Editing a nanobody against a cupin

The target was a cupin, or possibly one domain of it: MSDAGPQLRWRDFLMPYTSTPVRLAQVRRDAVSGAVTALVRFPPGWSRDVPVVYAADEQFVLLSGELHMNGTVHRPGVRVTVPGGTARSASSTPCGAVALAWFSSDPNAVRPAGY

The starting binder was a nanobody, numbered here sequentially along its chain: QVQLVESGGGLVQAGGSLRLSCVVSGSIDGSSINGWYRQAPGKQRELVAAITGDGDTYYVDSVKGRFTISKDNAKKTVYLQMNSLKPEDTADYFCNLLGIDYGGRDVWGQGTQVTVSS

All structures and changes in binding described here were computed, not measured in the lab.

The first mutant put tryptophan in place of Asp56, in the binder's CDR2 loop, and was predicted to hurt binding badly. The aspartate had formed a salt bridge with target Arg41. Tryptophan removed the charge and added a bulky ring, and either could have been responsible, since the mutant could not be placed reliably on the target. The starting design remained the parent, the design on which further edits were made.

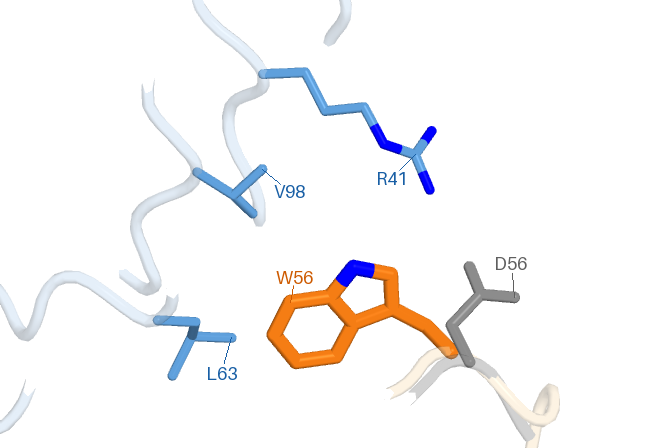
Tryptophan (orange) in place of Asp56 (gray), overlaid on the parent's pose, with target Arg41, Leu63 and Val98 in blue. The close-ups each come from a single predicted structure, whose polar contacts are dashed; the text follows the consensus of the predictions, so the two can differ.

Relative to the parent, tryptophan in place of Ser31 in CDR1 made a better predicted binder. Serine had only grazed target Pro6 and Val27. Tryptophan lay against target Leu8, Val27, Leu39 and Leu100 and made a backbone hydrogen bond with Arg28. Its large ring probably covered a hydrophobic patch that serine was too small to reach. This mutant became the parent.

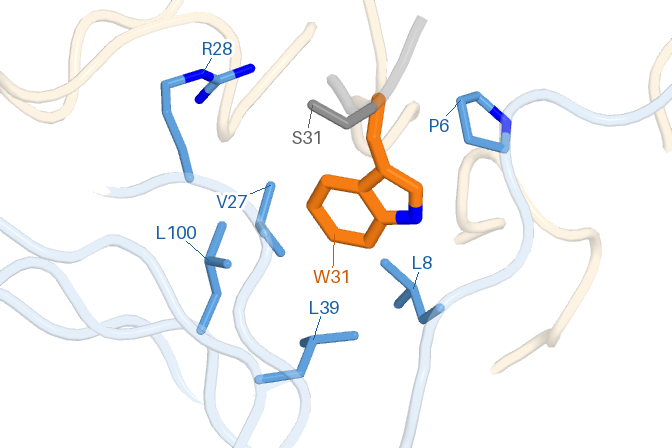
Tryptophan in place of Ser31, with target Leu8, Val27, Arg28, Leu39 and Leu100.

With threonine in place of Asp54 and tryptophan in place of Tyr58 in CDR2, plus arginine in place of Asp106 in CDR3, predicted binding fell far below the parent's. Asp54 had rested on target Gln7 and Leu8, Tyr58 had contacted target Arg41, Leu63 and Val98, and Asp106 had formed a salt bridge with target Arg79. No trustworthy pose emerged, and this mutant alone could not show which edit did the damage.

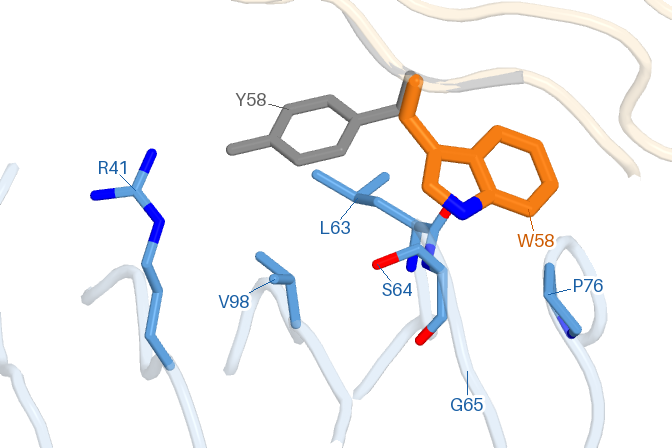
Tryptophan in place of Tyr58, overlaid on the parent's pose, with target Arg41, Leu63 and Val98.

Next came asparagine in place of Asp54, which left predicted binding about the same. The similarly sized, neutral amide still touched target Leu8. The salt bridge between binder Asp56 and target Arg41 disappeared at no evident cost, suggesting that tryptophan at position 56 had suffered from more than the loss of that pairing, perhaps from its bulk. The parent was kept.

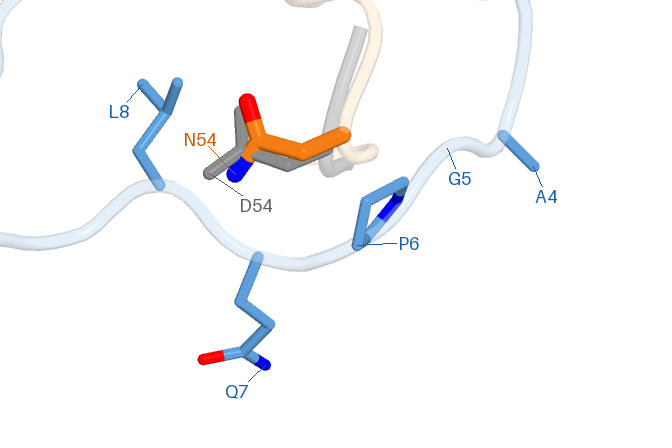
Asparagine in place of Asp54, with target Pro6, Gln7 and Leu8.

Compared with the parent, serine in place of Asp101 in CDR3 made an equivalent predicted binder. Aspartate had made a backbone hydrogen bond with target Trp102, whereas serine only brushed target Arg28, Thr37 and Trp102. The binder shifted, its Trp31 losing some contacts while its framework Leu47 gained packing on target Val61 and a backbone hydrogen bond with Gly77. These changes may have cancelled, and the edit was not kept.

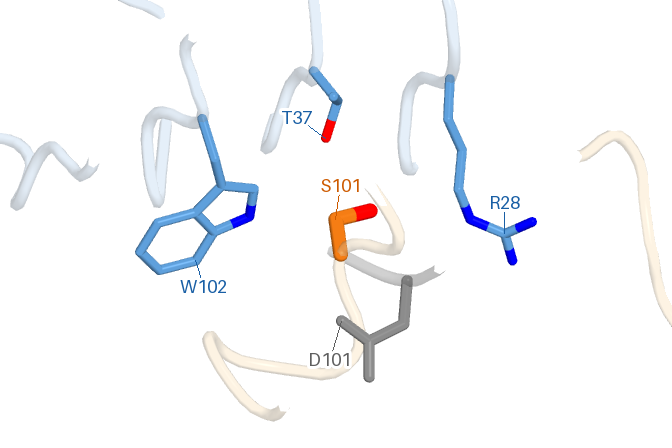
Serine in place of Asp101, with target Arg28, Thr37 and Trp102.

With phenylalanine in place of Tyr58, the mutant ranked alongside the parent in predicted binding. Removing the hydroxyl cost the hydrogen bond to target Arg41, but the ring still lay on target Leu63 and Val98. Hydrophobic packing therefore seemed the more useful part of this tyrosine. The parent stayed unchanged.

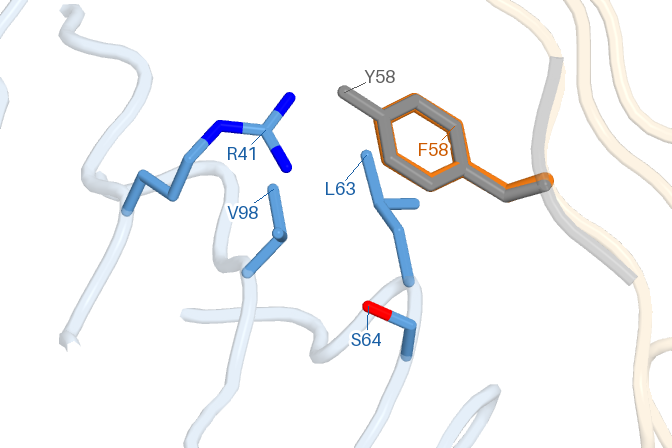
Phenylalanine in place of Tyr58, with target Arg41, Leu63 and Val98.

Arginine in place of Asp106, now on its own, was predicted to hurt binding severely, and no dependable pose was found. The edit replaced the acidic partner of target Arg79 with another positive charge, plausibly turning attraction into repulsion. It was enough to account for the earlier triple mutant's result, though it did not show that the other two edits were harmless.

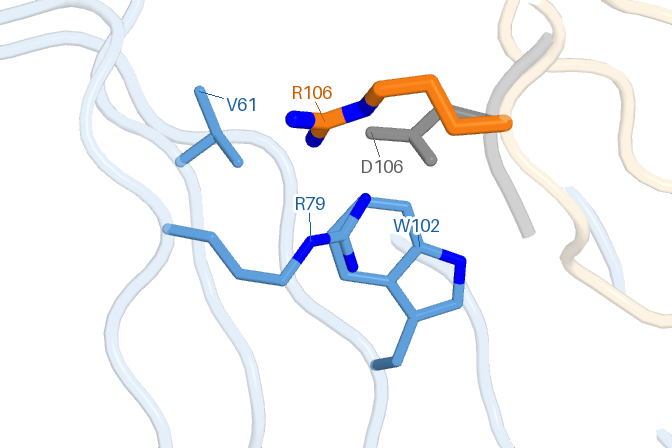
Arginine in place of Asp106, overlaid on the parent's pose, with target Val61, Arg79 and Trp102.

Relative to the parent, arginine in place of Gly99, phenylalanine in place of Asp101 and threonine in place of Gly103 made a far poorer predicted binder. These CDR3 positions had formed backbone hydrogen bonds with target Arg28, Trp102 and Gln59, respectively. The bonds vanished as the binder moved: Arg99 and Thr103 found no lasting contact, and Phe101 only skimmed the target. Larger side chains may have kept the loop's backbone from lying close, but no single edit could be blamed.

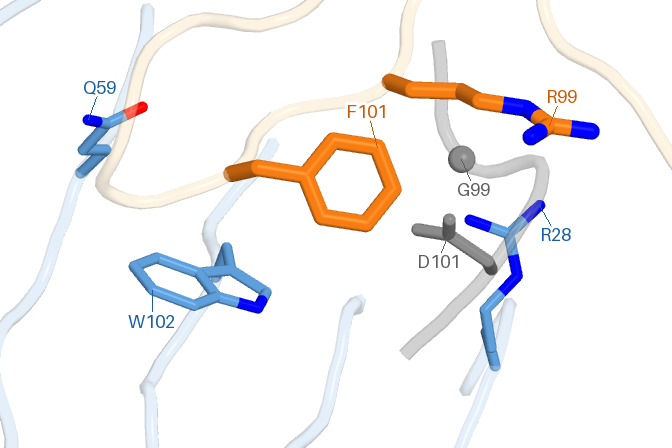
Phenylalanine in place of Asp101 and arginine in place of Gly99, with the parent overlaid on the new pose beside target Arg28, Gln59 and Trp102.

With glycine in place of Leu98 in CDR3, predicted binding stayed level with the parent's. Leucine had leaned on target Val61, while glycine scarcely reached target Thr37 and Leu100. The binder settled into a different position in which its Leu47 took over the contact with target Val61, possibly making up for the missing side chain. The edit was not carried forward.

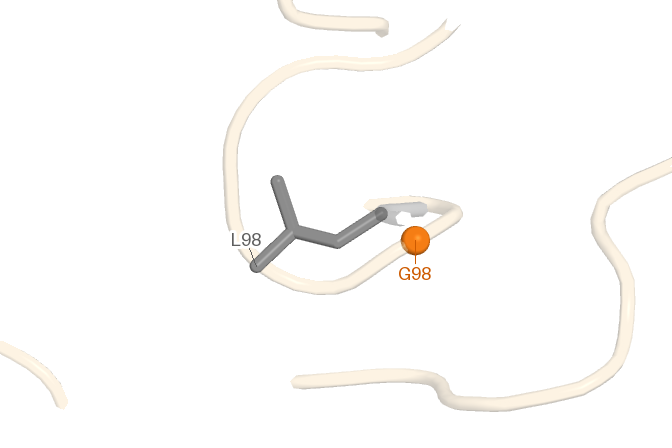
Glycine in place of Leu98, with the parent overlaid on the new pose.

Phenylalanine in place of Tyr102, also in CDR3, made little difference to predicted binding. Tyrosine had lain along target Arg28, Arg29 and Asp30 and hydrogen-bonded to the backbone of Arg29. Phenylalanine lost the bond but kept the packing and also reached target Ala35, so this hydroxyl too appeared dispensable. The parent was retained.

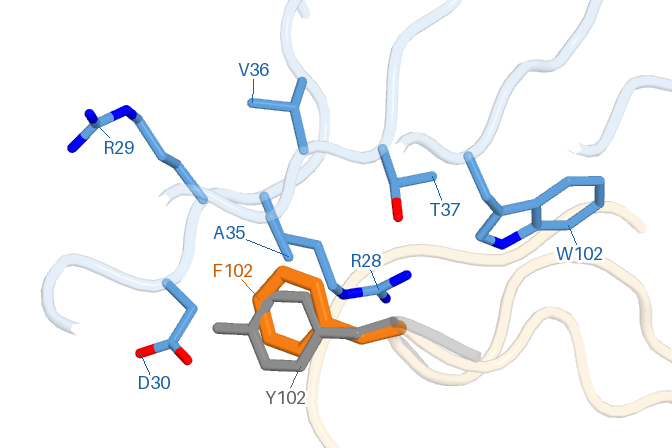
Phenylalanine in place of Tyr102, with target Arg28, Arg29, Asp30 and Ala35.

Against the parent, asparagine in place of Tyr58, glycine in place of Leu98 and phenylalanine in place of Tyr102 made a much poorer predicted binder. In a shifted pose, Asn58 kept contact with target Leu63 but not Val98 or Arg41, and neither Gly98 nor Phe102 held on to the target. The last two edits had each been tolerated alone, so the cost may have come from losing the ring at position 58 or from weakening several supports together.

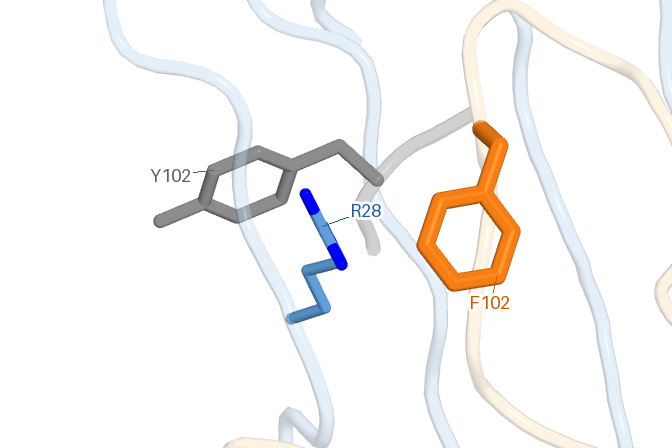
Phenylalanine in place of Tyr102, with the parent overlaid on the new pose beside target Arg28.

With valine in place of Asp54, the mutant ranked below the parent in predicted binding. Valine kept the contacts with target Gln7 and Leu8 and added Pro6, and binder Asp29 gained a salt bridge with target Arg28. However, binder Trp31 lost its packing on target Leu39 and Leu100 and its backbone bond with Arg28. Since asparagine had been tolerated here, valine's branched, nonpolar shape was a likelier cause than the missing charge.

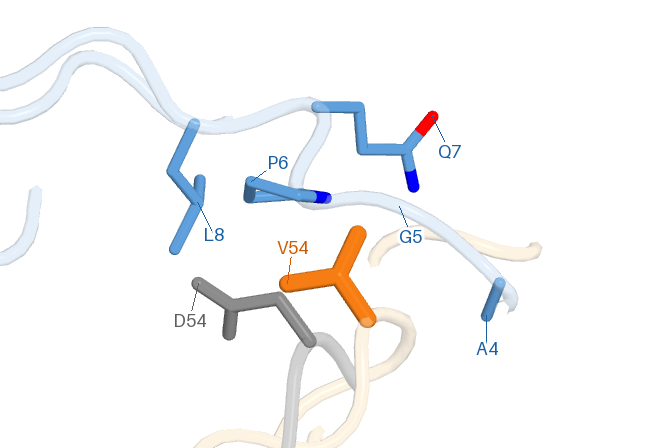
Valine in place of Asp54, with target Pro6, Gln7 and Leu8.

Another mutant combined serine in place of Trp31, asparagine in place of Tyr58 and phenylalanine in place of Tyr102, and was predicted to hurt binding. Ser31 again made only glancing contact with target Pro6 and Val27. Asn58 touched target Leu63 and hydrogen-bonded to Ser64, while Phe102 preserved the tyrosine's packing. Uncovering the hydrophobic patch was a plausible cause, given the earlier gain from tryptophan, but the other edits may have contributed.

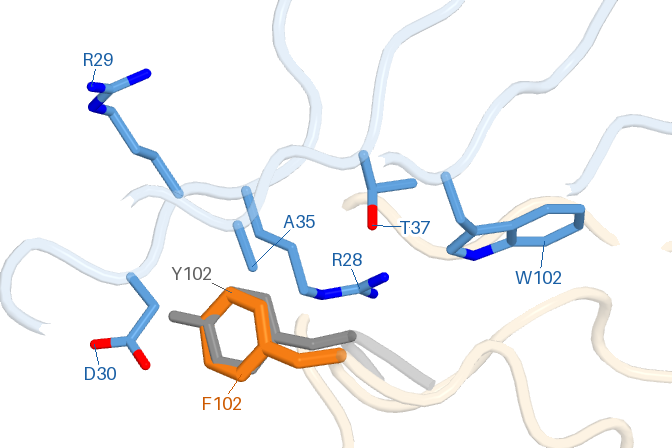
Phenylalanine in place of Tyr102, with target Arg28, Arg29, Asp30 and Ala35.

Relative to the parent, valine in place of Ile33 in CDR1, asparagine in place of Asp54 and proline in place of Arg105 in CDR3 made a better predicted binder. Val33 kept contact with target Leu100 but gave up Leu63, Asn54 kept target Leu8 but not Gln7, and position 105 had no stable contact before or after. These local changes did not explain the gain.

The binder had also moved. Its framework Tyr37 now hydrogen-bonded to the backbone of target Gly77 and rested on Val78, and its Gly99 made a backbone bond with target Trp102, while some contacts were lost, including binder Asp56's salt bridge. Proline restricts a backbone and might have favored a new CDR3 shape, but the credit belonged to the three edits together. This mutant became the parent.

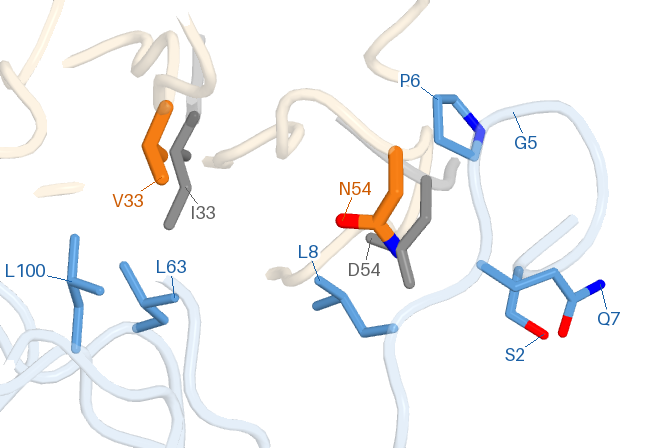
Asparagine in place of Asp54 and valine in place of Ile33, with target Gln7, Leu8, Leu63 and Leu100.

With glutamate in place of Trp31, lysine in place of Gly55 in CDR2 and tyrosine in place of Leu98, predicted binding was on a par with the new parent's. Glu31 touched target Pro6, Leu8 and Val27 but lacked tryptophan's reach to Leu39 and Leu100. Position 55 still made no lasting contact. Tyr98 kept leucine's contact with target Val61 and spread onto Leu63, Leu100 and Trp102, so a ring gained in one place may have offset a ring lost in another. These edits were not kept.

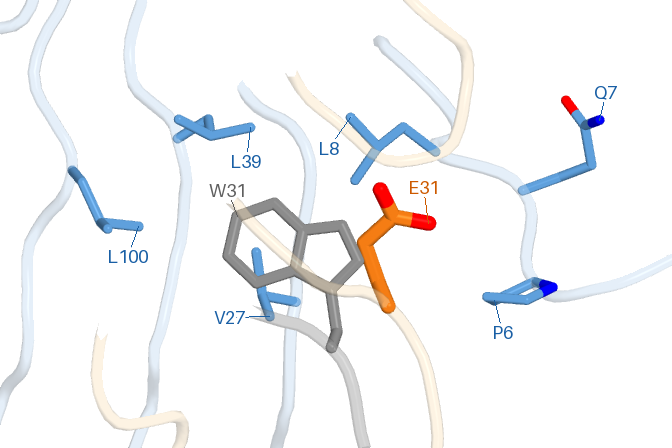
Glutamate in place of Trp31, with target Pro6, Leu8, Val27, Leu39 and Leu100.

Serine in place of Gly99 left predicted binding essentially unchanged. The backbone hydrogen bond with target Trp102 survived, and another formed with target Arg79 without evident benefit. There seemed to be room for a small side chain here, but the parent kept its glycine.

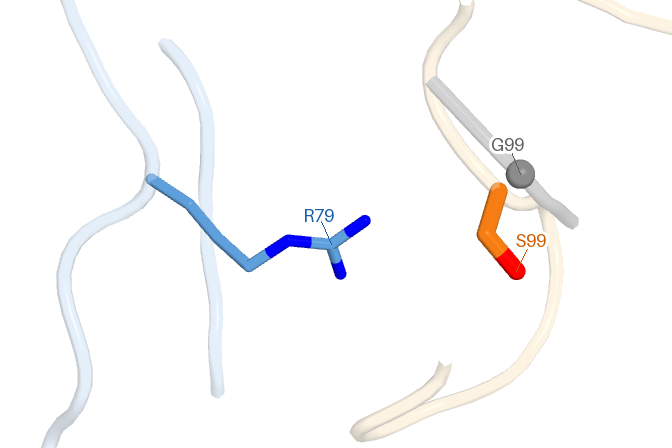
Serine in place of Gly99, with target Arg79.

Compared with the parent, leucine in place of Ile100 in CDR3 made an equivalent predicted binder. Leucine still lay against target Val27, though no longer Arg28, and kept the backbone hydrogen bonds with target Thr37 and Trp102. Those bonds probably mattered more than where the side chain branched. The parent was again retained.

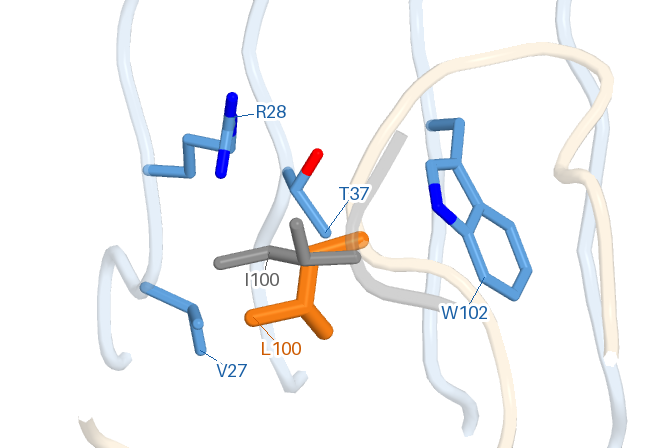
Leucine in place of Ile100, with target Val27, Arg28, Thr37 and Trp102.

The best design overall carried tryptophan in place of Ser31, valine in place of Ile33, asparagine in place of Asp54 and proline in place of Arg105. It was predicted to bind far better than the starting design, and its interface was modelled with confidence.

Its sequence was: QVQLVESGGGLVQAGGSLRLSCVVSGSIDGWSVNGWYRQAPGKQRELVAAITGNGDTYYVDSVKGRFTISKDNAKKTVYLQMNSLKPEDTADYFCNLLGIDYGGPDVWGQGTQVTVSS

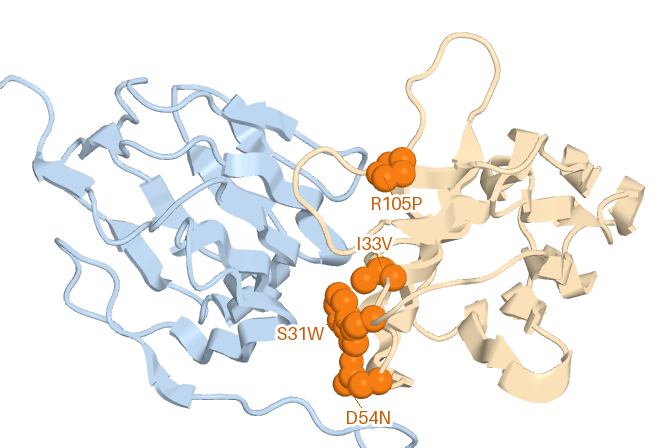
The final complex, with the target pale blue, the binder pale orange and the side chains that differ from the start as orange spheres.

Taken together, the predictions favored a binder that covered the target's hydrophobic strands. Tryptophan at binder position 31, over target Val27, Leu39 and Leu100, was the only edit to help by itself. Binder Val33 and Leu98 extended that cover, although position 98 tolerated glycine, and either tyrosine or phenylalanine at 58 suited target Leu63 and Val98. The framework took part too, with binder Tyr37, Leu47, Val60 and Trp108 meeting the target loop from Pro76 to Val78.

In CDR3, the predictions favored a backbone close enough to hydrogen-bond with target Thr37, Gln59 and Trp102, with a small residue at binder position 99, an aliphatic one at 100 and glycine retained at 103. In the final pose, which came with Val33, Asn54 and Pro105 as a set, binder Tyr102 lay against target Asp57 through Gln59, and binder Asp101 and Asp106 paired with target Arg28 and Arg79, respectively. In CDR2, aspartate or asparagine suited position 54. The changes to avoid in the binder were arginine at 106, tryptophan at 56, valine at 54, enlarging 99, 101 and 103 together, and trimming 58, 98 and 102 at once.